# Designing a minibinder for a bacterial KilA-N domain protein

The target is a KilA-N DNA-binding domain-containing protein from bacteria.

Target sequence: MGKKKSQLVIVPSDLEELIHIVRGQRVMLDADLAKLYGVRTVVNQAVQRSADRFPEDFAFQITQQEFTSLMSQLVTSKVGRGGRRKCPCVFTEHGVAMLSSVLKSPVAAQVNIEIIRTFVRLRRLRRHPVS

Starting binder sequence: GPSFMERFLNGELSPEEAEKFKKVVDILLSGPVTPEEELAFAERVTRFWQAAGEFKGSLKELVEAAKDLFTPEQRKLIEEELAQ

All structures and effects on binding described here are computer predictions, not laboratory measurements.

## 1. Glu6→Asp + Glu38→Asp + Leu39→Ala

With these swaps in place, the target is predicted to be engaged far more weakly than by the starting design. In the binder's third helix, Glu38 forms salt bridges with target Arg121 and Arg124, whereas the shorter Asp has only a backbone hydrogen bond with Arg117. Ala39 hardly reaches that arginine, which Leu39 rests against. Binder position 6 has no steady contact either way. The third-helix losses are plausible causes, but cannot be separated here.

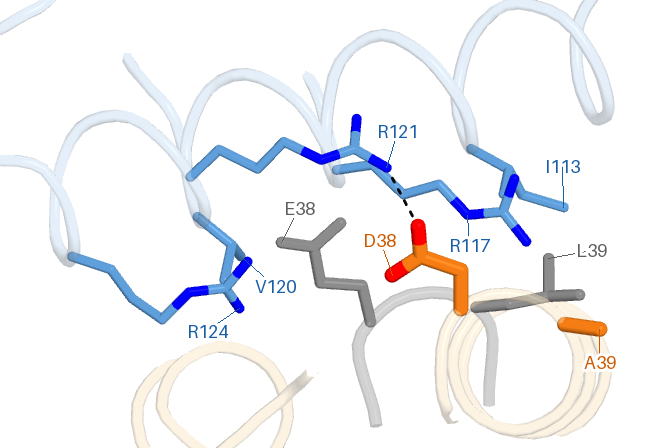
Glu38→Asp and Leu39→Ala near target Arg117, Arg121 and Arg124, with old side chains gray, new ones orange and target residues blue. Here and below, any dashes link polar atoms that lie close in one sampled model; the description keeps to bonds found in a majority of the models.

## 2. Glu6→Arg + Asn10→Gln + Asp26→Leu

Following these swaps, the complex shows severely impaired predicted binding. Arg6, in the binder's first helix, brings a positive charge close to target Arg49. Leu26, in the second helix, cannot make the hydrogen bond that Asp makes with target His94. Gln10, like Asn, only grazes target Arg53. Repulsion and the lost bond may both contribute, and the starting design stays.

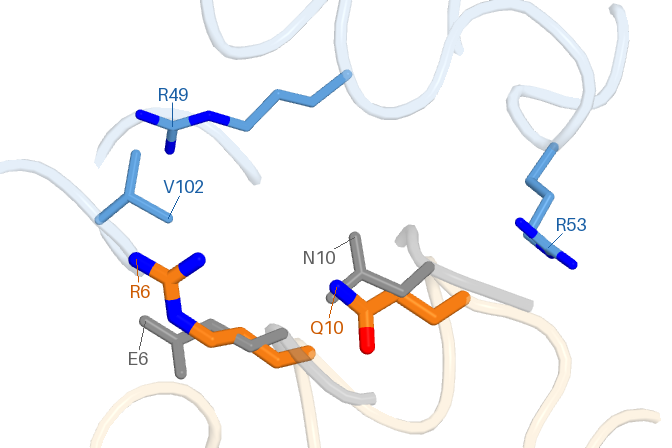
Asn10→Gln and Glu6→Arg beside target Arg49, Arg53 and Val102.

## 3. Phe41→Met

Phe41→Met brings essentially no change in predicted binding. The binder's Phe41, in the third helix, lies against target Ile116 and Val120, and Met retains only Val120. Elsewhere, binder Leu29 gains contact with target Glu93, and binder Glu38 with Arg121. The aromatic ring seems dispensable, but the swap is not kept.

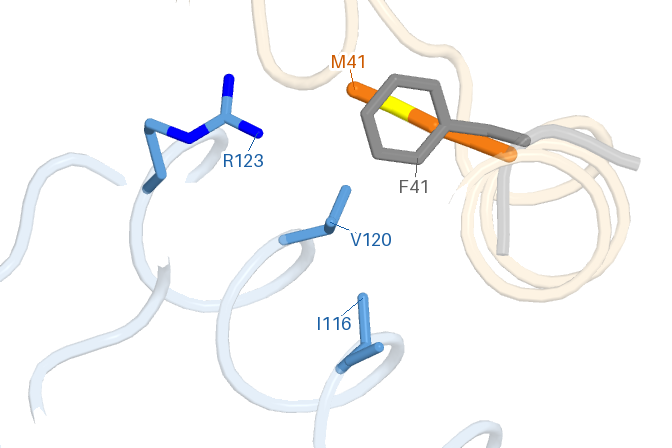
Phe41→Met with target Ile116, Val120 and Arg123.

## 4. Phe8→Arg + Leu29→Pro + Ala42→Met

This variant is predicted to bind less strongly than the starting design, and its pose shifts. Binder residue 8 leaves target Pro55 and Phe58 for Arg53, while Pro29 loses Leu's backbone hydrogen bond with target Arg123. Met42 reaches target Glu93 and His94 but gives up Ala's contacts with Ile113 and Arg117. New salt bridges form, though the one from binder Lys22 to target Asp57 breaks. Extra bulk or proline's constrained backbone might drive the movement.

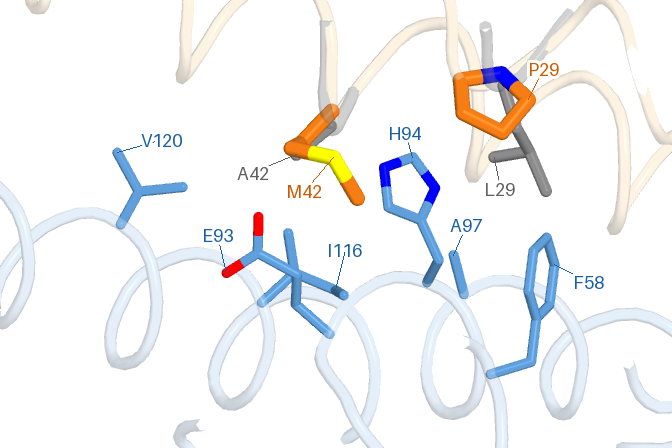
Ala42→Met and Leu29→Pro near target Phe58, Glu93, His94 and Ile116, with the old binder laid onto the new pose.

## 5. Phe41→His

Versus the starting design, the Phe41→His variant is predicted to be the stronger binder, and it becomes the best design so far. The binder's His41 only brushes target Ile116, Val120 and Arg123, where Phe sits firmly against the first two. The contacts do not explain the gain. A smaller, more polar ring may simply suit a spot that borders both hydrophobic and charged residues.

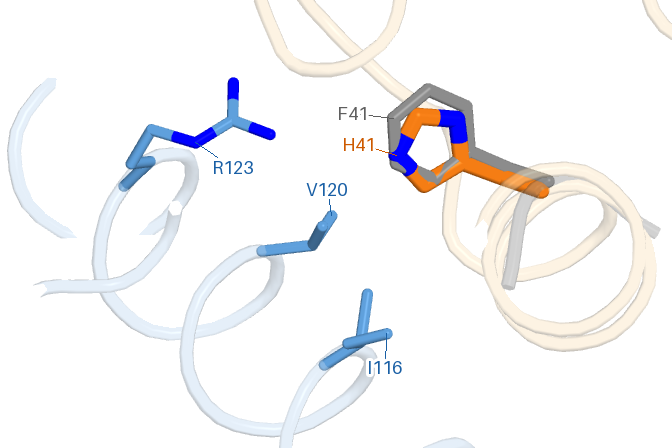
Phe41→His beside target Ile116, Val120 and Arg123.

## 6. Glu38→Gln

The Glu38→Gln variant is predicted to associate with the target far less readily than the best design so far. The binder's Gln38 lies against target Arg121, but Glu's salt bridge with Arg124 is gone. Gln is nearly the same size as Glu and lacks its charge, so this lone swap suggests that negative charge matters greatly beside these arginines. Glu38 stays.

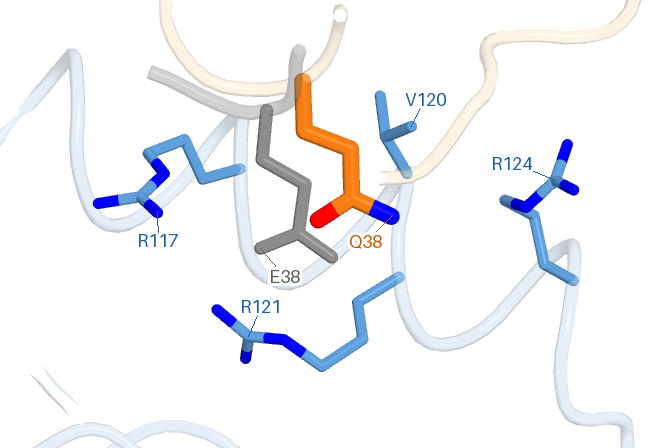
Glu38→Gln among target Arg117, Val120, Arg121 and Arg124.

## 7. Trp49→Phe

With Trp49→Phe in place, the target is predicted to be engaged better than by the best design so far. This residue in the binder's third helix keeps its contacts with target Ala97, Met98 and Ser101, and trades Phe58 for Ser100. The smaller ring may settle more comfortably against that target helix while still covering its surface. Phe49 is carried forward with His41.

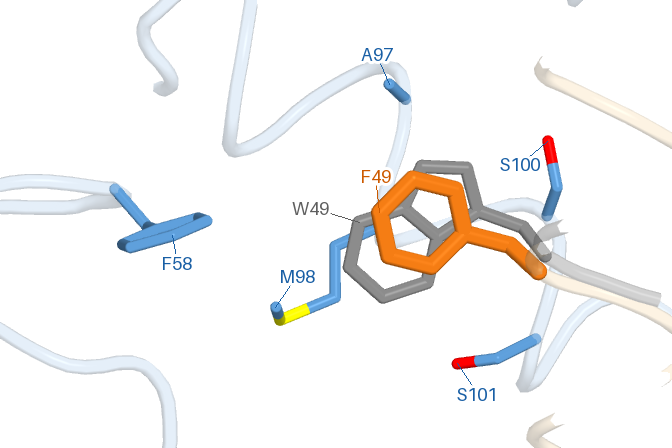
Trp49→Phe against target Phe58, Ala97, Met98, Ser100 and Ser101.

## 8. Leu29→Val

Following Leu29→Val, the complex shows roughly unchanged predicted binding. At the end of the binder's second helix, Val keeps the contact with target His94 and the backbone hydrogen bond with Arg123, while exchanging Ala97 for Glu93. Binder Ser30 gains a hydrogen bond to His94, and binder Glu38 a salt bridge with Arg117. New contacts evidently need not bring a net gain, and Leu29 is retained.

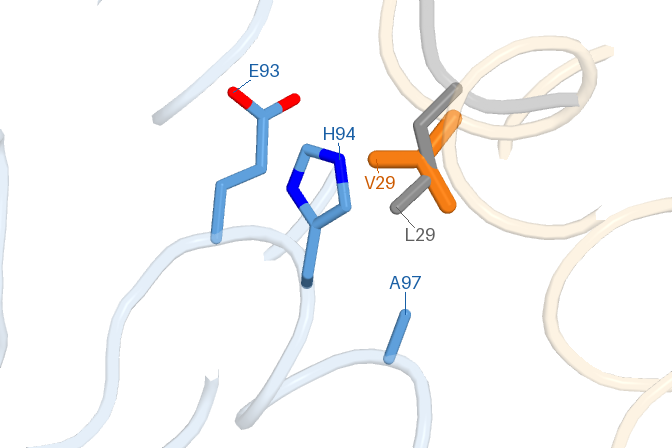
Leu29→Val with target Glu93, His94 and Ala97.

## 9. Phe8→Tyr + Leu29→Gly + Glu38→Gln

These swaps mark a large predicted regression from the best design so far, with a shifted pose. Binder Tyr8 meets target Arg53 instead of Pro55 and Met98. Gly29, having no side chain, scarcely meets target His94, and the backbone bond with Arg123 disappears. Gln38 again loses the salt bridge with target Arg124. That swap is very costly alone and could account for much of the drop.

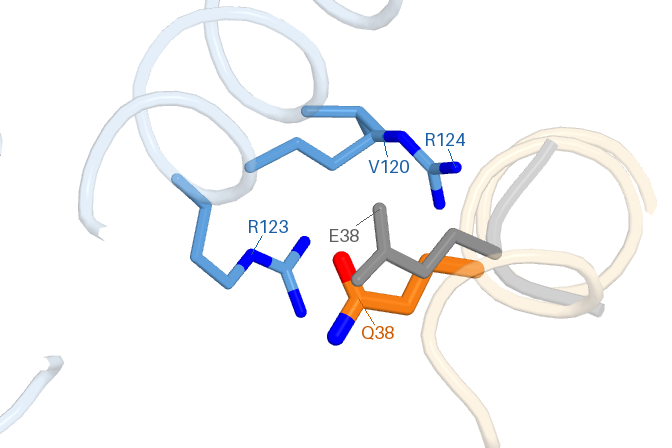
Glu38→Gln near target Val120, Arg123 and Arg124, with the old binder laid onto the new pose.

## 10. Leu9→Arg + Pro35→Leu + His41→Asn

This variant is expected to bind much less strongly than the best design so far. Binder Leu9 rests against target Arg53 and Phe54, whereas Arg9 lies along Arg49 and hydrogen-bonds to Ser101. Leu35 preserves Pro's contact with target Arg124, and Asn41 has no steady partner. Binder Asn10 also loses its hydrogen bond to Arg53. Another positive charge near target arginines is a reasonable suspect, though it is not tested alone.

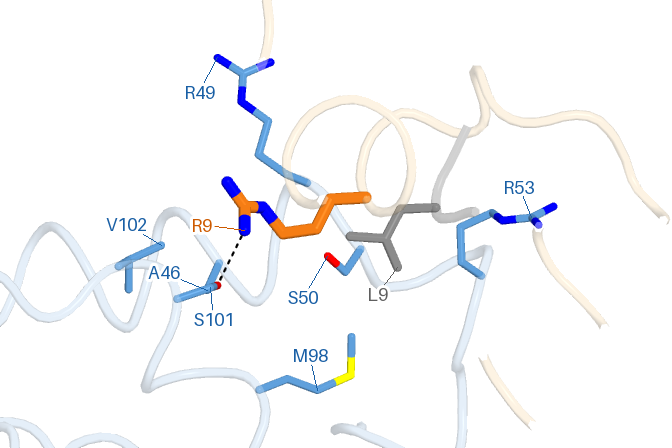
Leu9→Arg among target residues including Arg49, Arg53, Met98 and Ser101.

## 11. Asp26→Ser + Leu29→Val + Gly53→Ala

Versus the best design so far, this variant is predicted to be the stronger binder, and all three swaps are carried forward. Binder Ser26 gives up Asp's hydrogen bond to target His94, but binder Ser30 now supplies one. Val29 contacts target Glu93, His94 and Ala97. In the third helix, Ala53 rests against target Ser101, which Gly hardly reaches; alanine also generally stabilizes helices.

Val29 alone is predicted to be neutral despite also producing the Ser30 bond. The gain therefore seems to need Ser26, Ala53 or both, perhaps acting together with Val29.

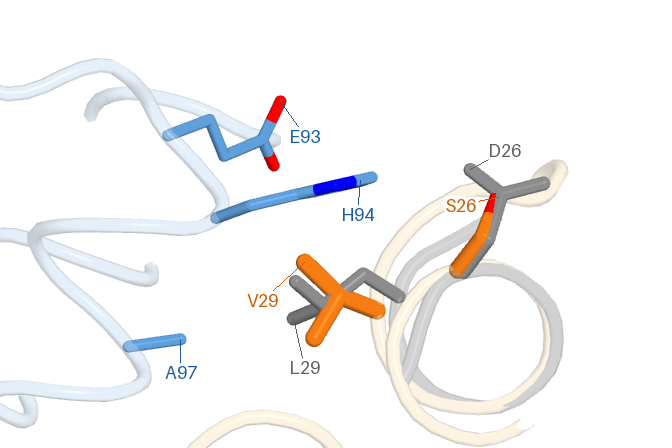
Leu29→Val and Asp26→Ser beside target Glu93, His94 and Ala97.

## 12. Phe49→Val

The Phe49→Val variant is expected to associate less readily than the best design so far, so Phe stays. The binder's Val49 still reaches target Met98 and Ser101 but loses Ala97 and Ser100, and the bond from binder Ser30 to target His94 disappears. Together with Trp49→Phe, this suggests a preferred size: Val covers too little, while Trp may be too bulky.

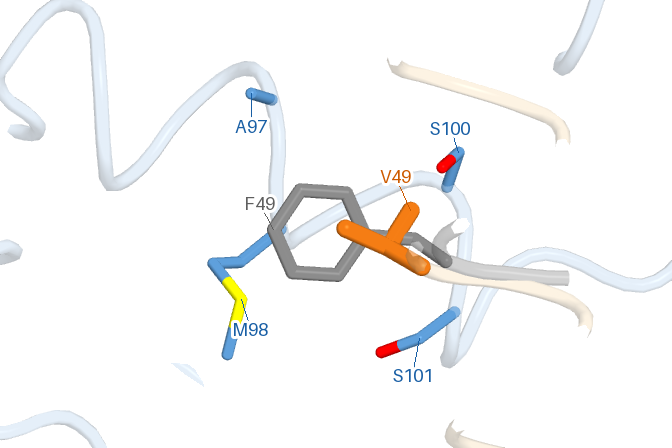
Phe49→Val against target Ala97, Met98, Ser100 and Ser101.

## 13. Val33→Leu

With Val33→Leu in place, the target is predicted to be engaged about as well as by the best design so far. In the loop before the binder's third helix, Leu keeps the backbone hydrogen bond with target Arg124 but loses Val's contact with Val120. Binder Gly31 also loses its backbone bond with Arg123. The loop seems to tolerate these small changes, and Val33 remains.

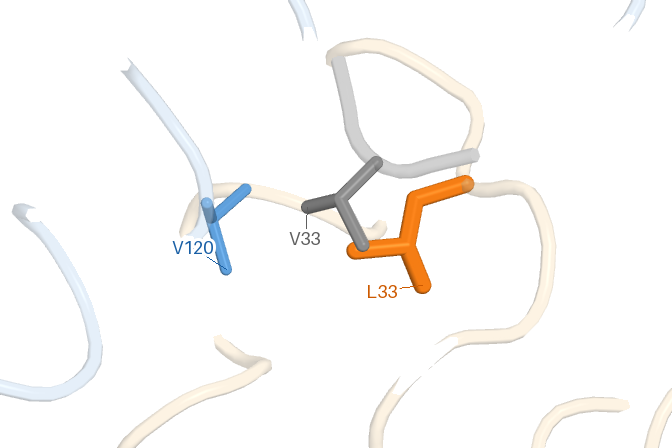
Val33→Leu next to target Val120.

## 14. Glu38→Asp

Following Glu38→Asp, predicted binding is essentially unchanged, and Glu is retained. Binder Glu38 now forms salt bridges with target Arg117, Arg121 and Arg124; Asp keeps the one with Arg124 and lies against Arg117. Set beside the Gln result, this suggests that charge matters more than reach. It also cautions against blaming Asp38 alone for the first variant, although the surrounding design has since changed.

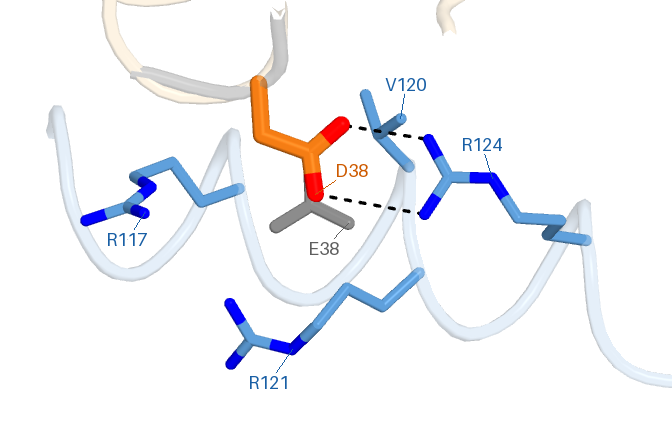
Glu38→Asp among target Arg117, Val120, Arg121 and Arg124.

## 15. Asn10→Ser

Asn10→Ser makes no clear difference to predicted binding and is not kept. The shorter side chain, in the binder's first helix, loses Asn's hydrogen bond to target Arg53. Binder Glu6 forms a salt bridge with that same arginine, which may compensate.

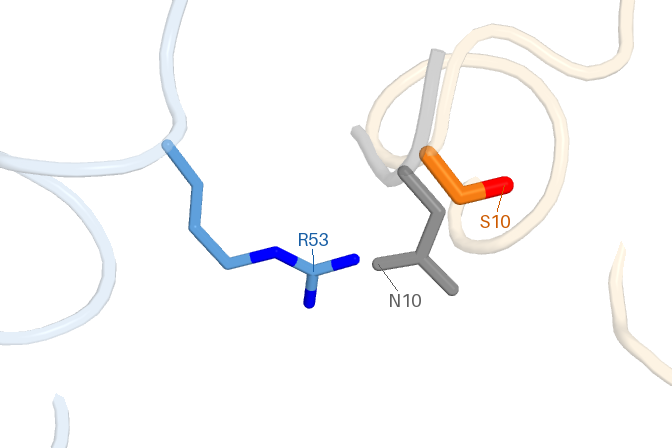
Asn10→Ser beside target Arg53.

## 16. Glu43→Leu

The Glu43→Leu variant is predicted to bind about as strongly as the best design so far. Both side chains, in the binder's third helix, only skim target Ile113. A hydrophobic residue presumably earns little when it is not buried against the target, and Glu43 stays.

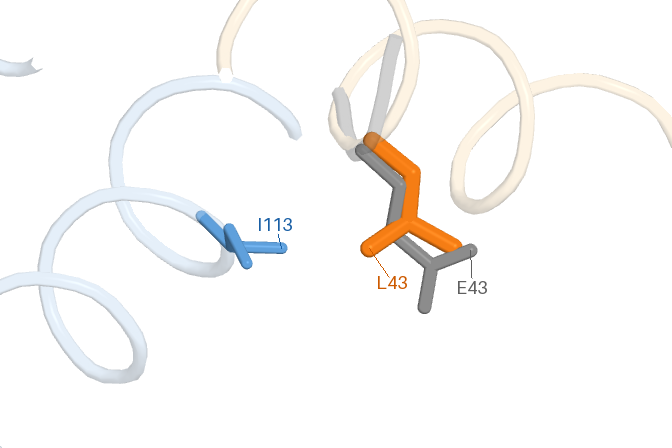
Glu43→Leu near target Ile113.

## 17. Leu9→Pro

Versus the best design so far, the Leu9→Pro variant is expected to be the weaker binder. Pro touches the same target residues as Leu, Arg53 and Phe54, so the contacts do not explain the loss. Proline lacks the backbone hydrogen that helical bonding uses and may unsettle the binder's first helix. Leu9 remains.

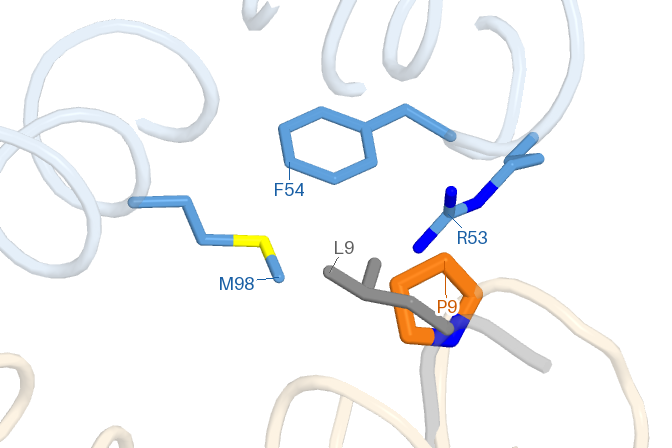
Leu9→Pro with target Arg53, Phe54 and Met98.

## 18. Phe8→Trp + Leu9→Trp + Glu38→Met

This variant is predicted to associate less readily than the best design so far and is set aside. Binder Trp8 leaves target Pro55 and spreads over Phe54, Phe58 and Met98, while Trp9 moves from Arg53 and Phe54 to Met98, Ser101 and Val102. Met38 lies against target Val120 and Arg121 but cannot form salt bridges. The lost charge fits the earlier results, though the bulky rings may help or hinder.

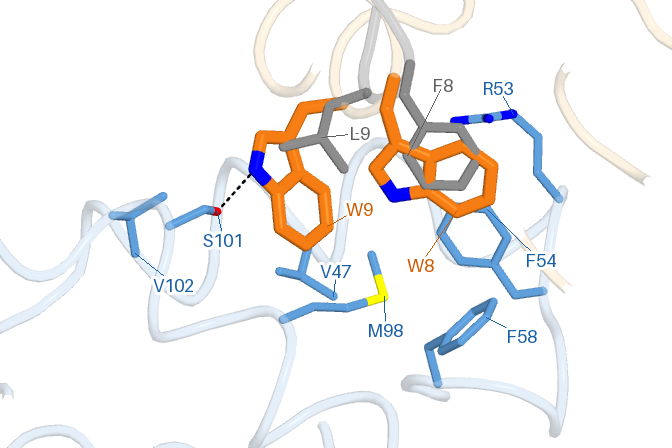
Leu9→Trp and Phe8→Trp near target Arg53, Phe54, Phe58 and Met98, with the old binder laid onto the new pose.

## 19. Met5→Leu

With Met5→Leu in place, the target is predicted to be engaged about as well as by the best design so far. In the binder's first helix, Leu keeps contact with target Met98 but not Ser101. Binder Phe8 gains target Phe58, while binder Phe49 loses Ser100 and Ser101. Either hydrophobic side chain appears adequate, and Met5 stays.

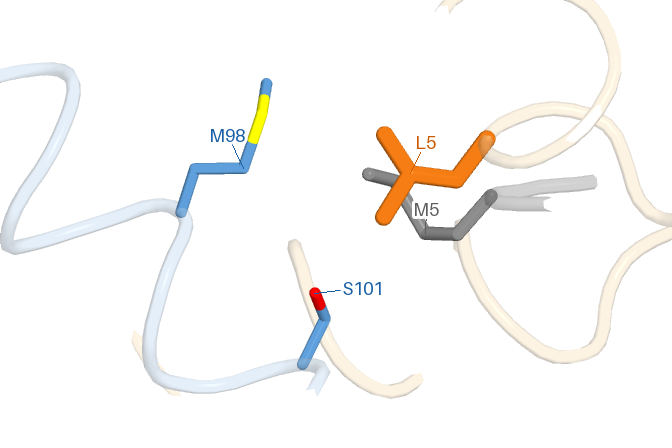
Met5→Leu beside target Met98 and Ser101.

## What this target wants from a binder

The best design overall is variant 11, carrying Asp26→Ser + Leu29→Val + Phe41→His + Trp49→Phe + Gly53→Ala. It is predicted to bind far better than the starting design, with a confidently modelled interface.

Final binder sequence: GPSFMERFLNGELSPEEAEKFKKVVSILVSGPVTPEEELAHAERVTRFFQAAAEFKGSLKELVEAAKDLFTPEQRKLIEEELAQ

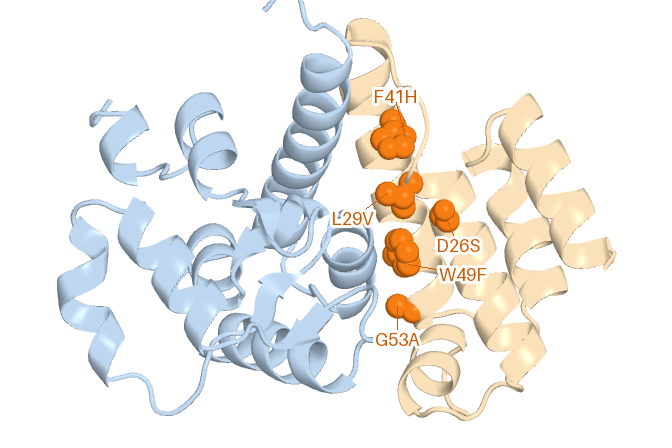
The final complex, with the target pale blue, the binder pale orange and side chains that differ from the start shown as orange spheres.

The predictions favor a negative charge at binder position 38, Glu or Asp, facing target Arg117, Arg121 and Arg124. At binder position 49 they prefer Phe to either Trp or Val for covering target Ala97, Met98, Ser100 and Ser101. At binder position 41, His does better than Phe, for reasons the contacts leave open.

Moderately sized hydrophobic residues carry much of the remaining modelled interface. Binder Met5, Phe8 and Leu9 cover the patch around target Phe54, Pro55 and Met98, Val or Leu at position 29 meets target His94, and Ala42 sits against target Ile113 and Ile116. Binder Lys22 adds a salt bridge with target Asp57. Small residues at binder positions 26 and 53 are favored in combination with Val29, while positions 5, 10, 33 and 43 tolerate the swaps tried.

The predictions argue against neutralizing binder position 38, shrinking position 49 to Val or putting proline at position 9. Less certainly, since these occur only in combined swaps, they discourage positive charges in the binder's first helix near target Arg49 and Arg53, and Gly or Pro at binder position 29.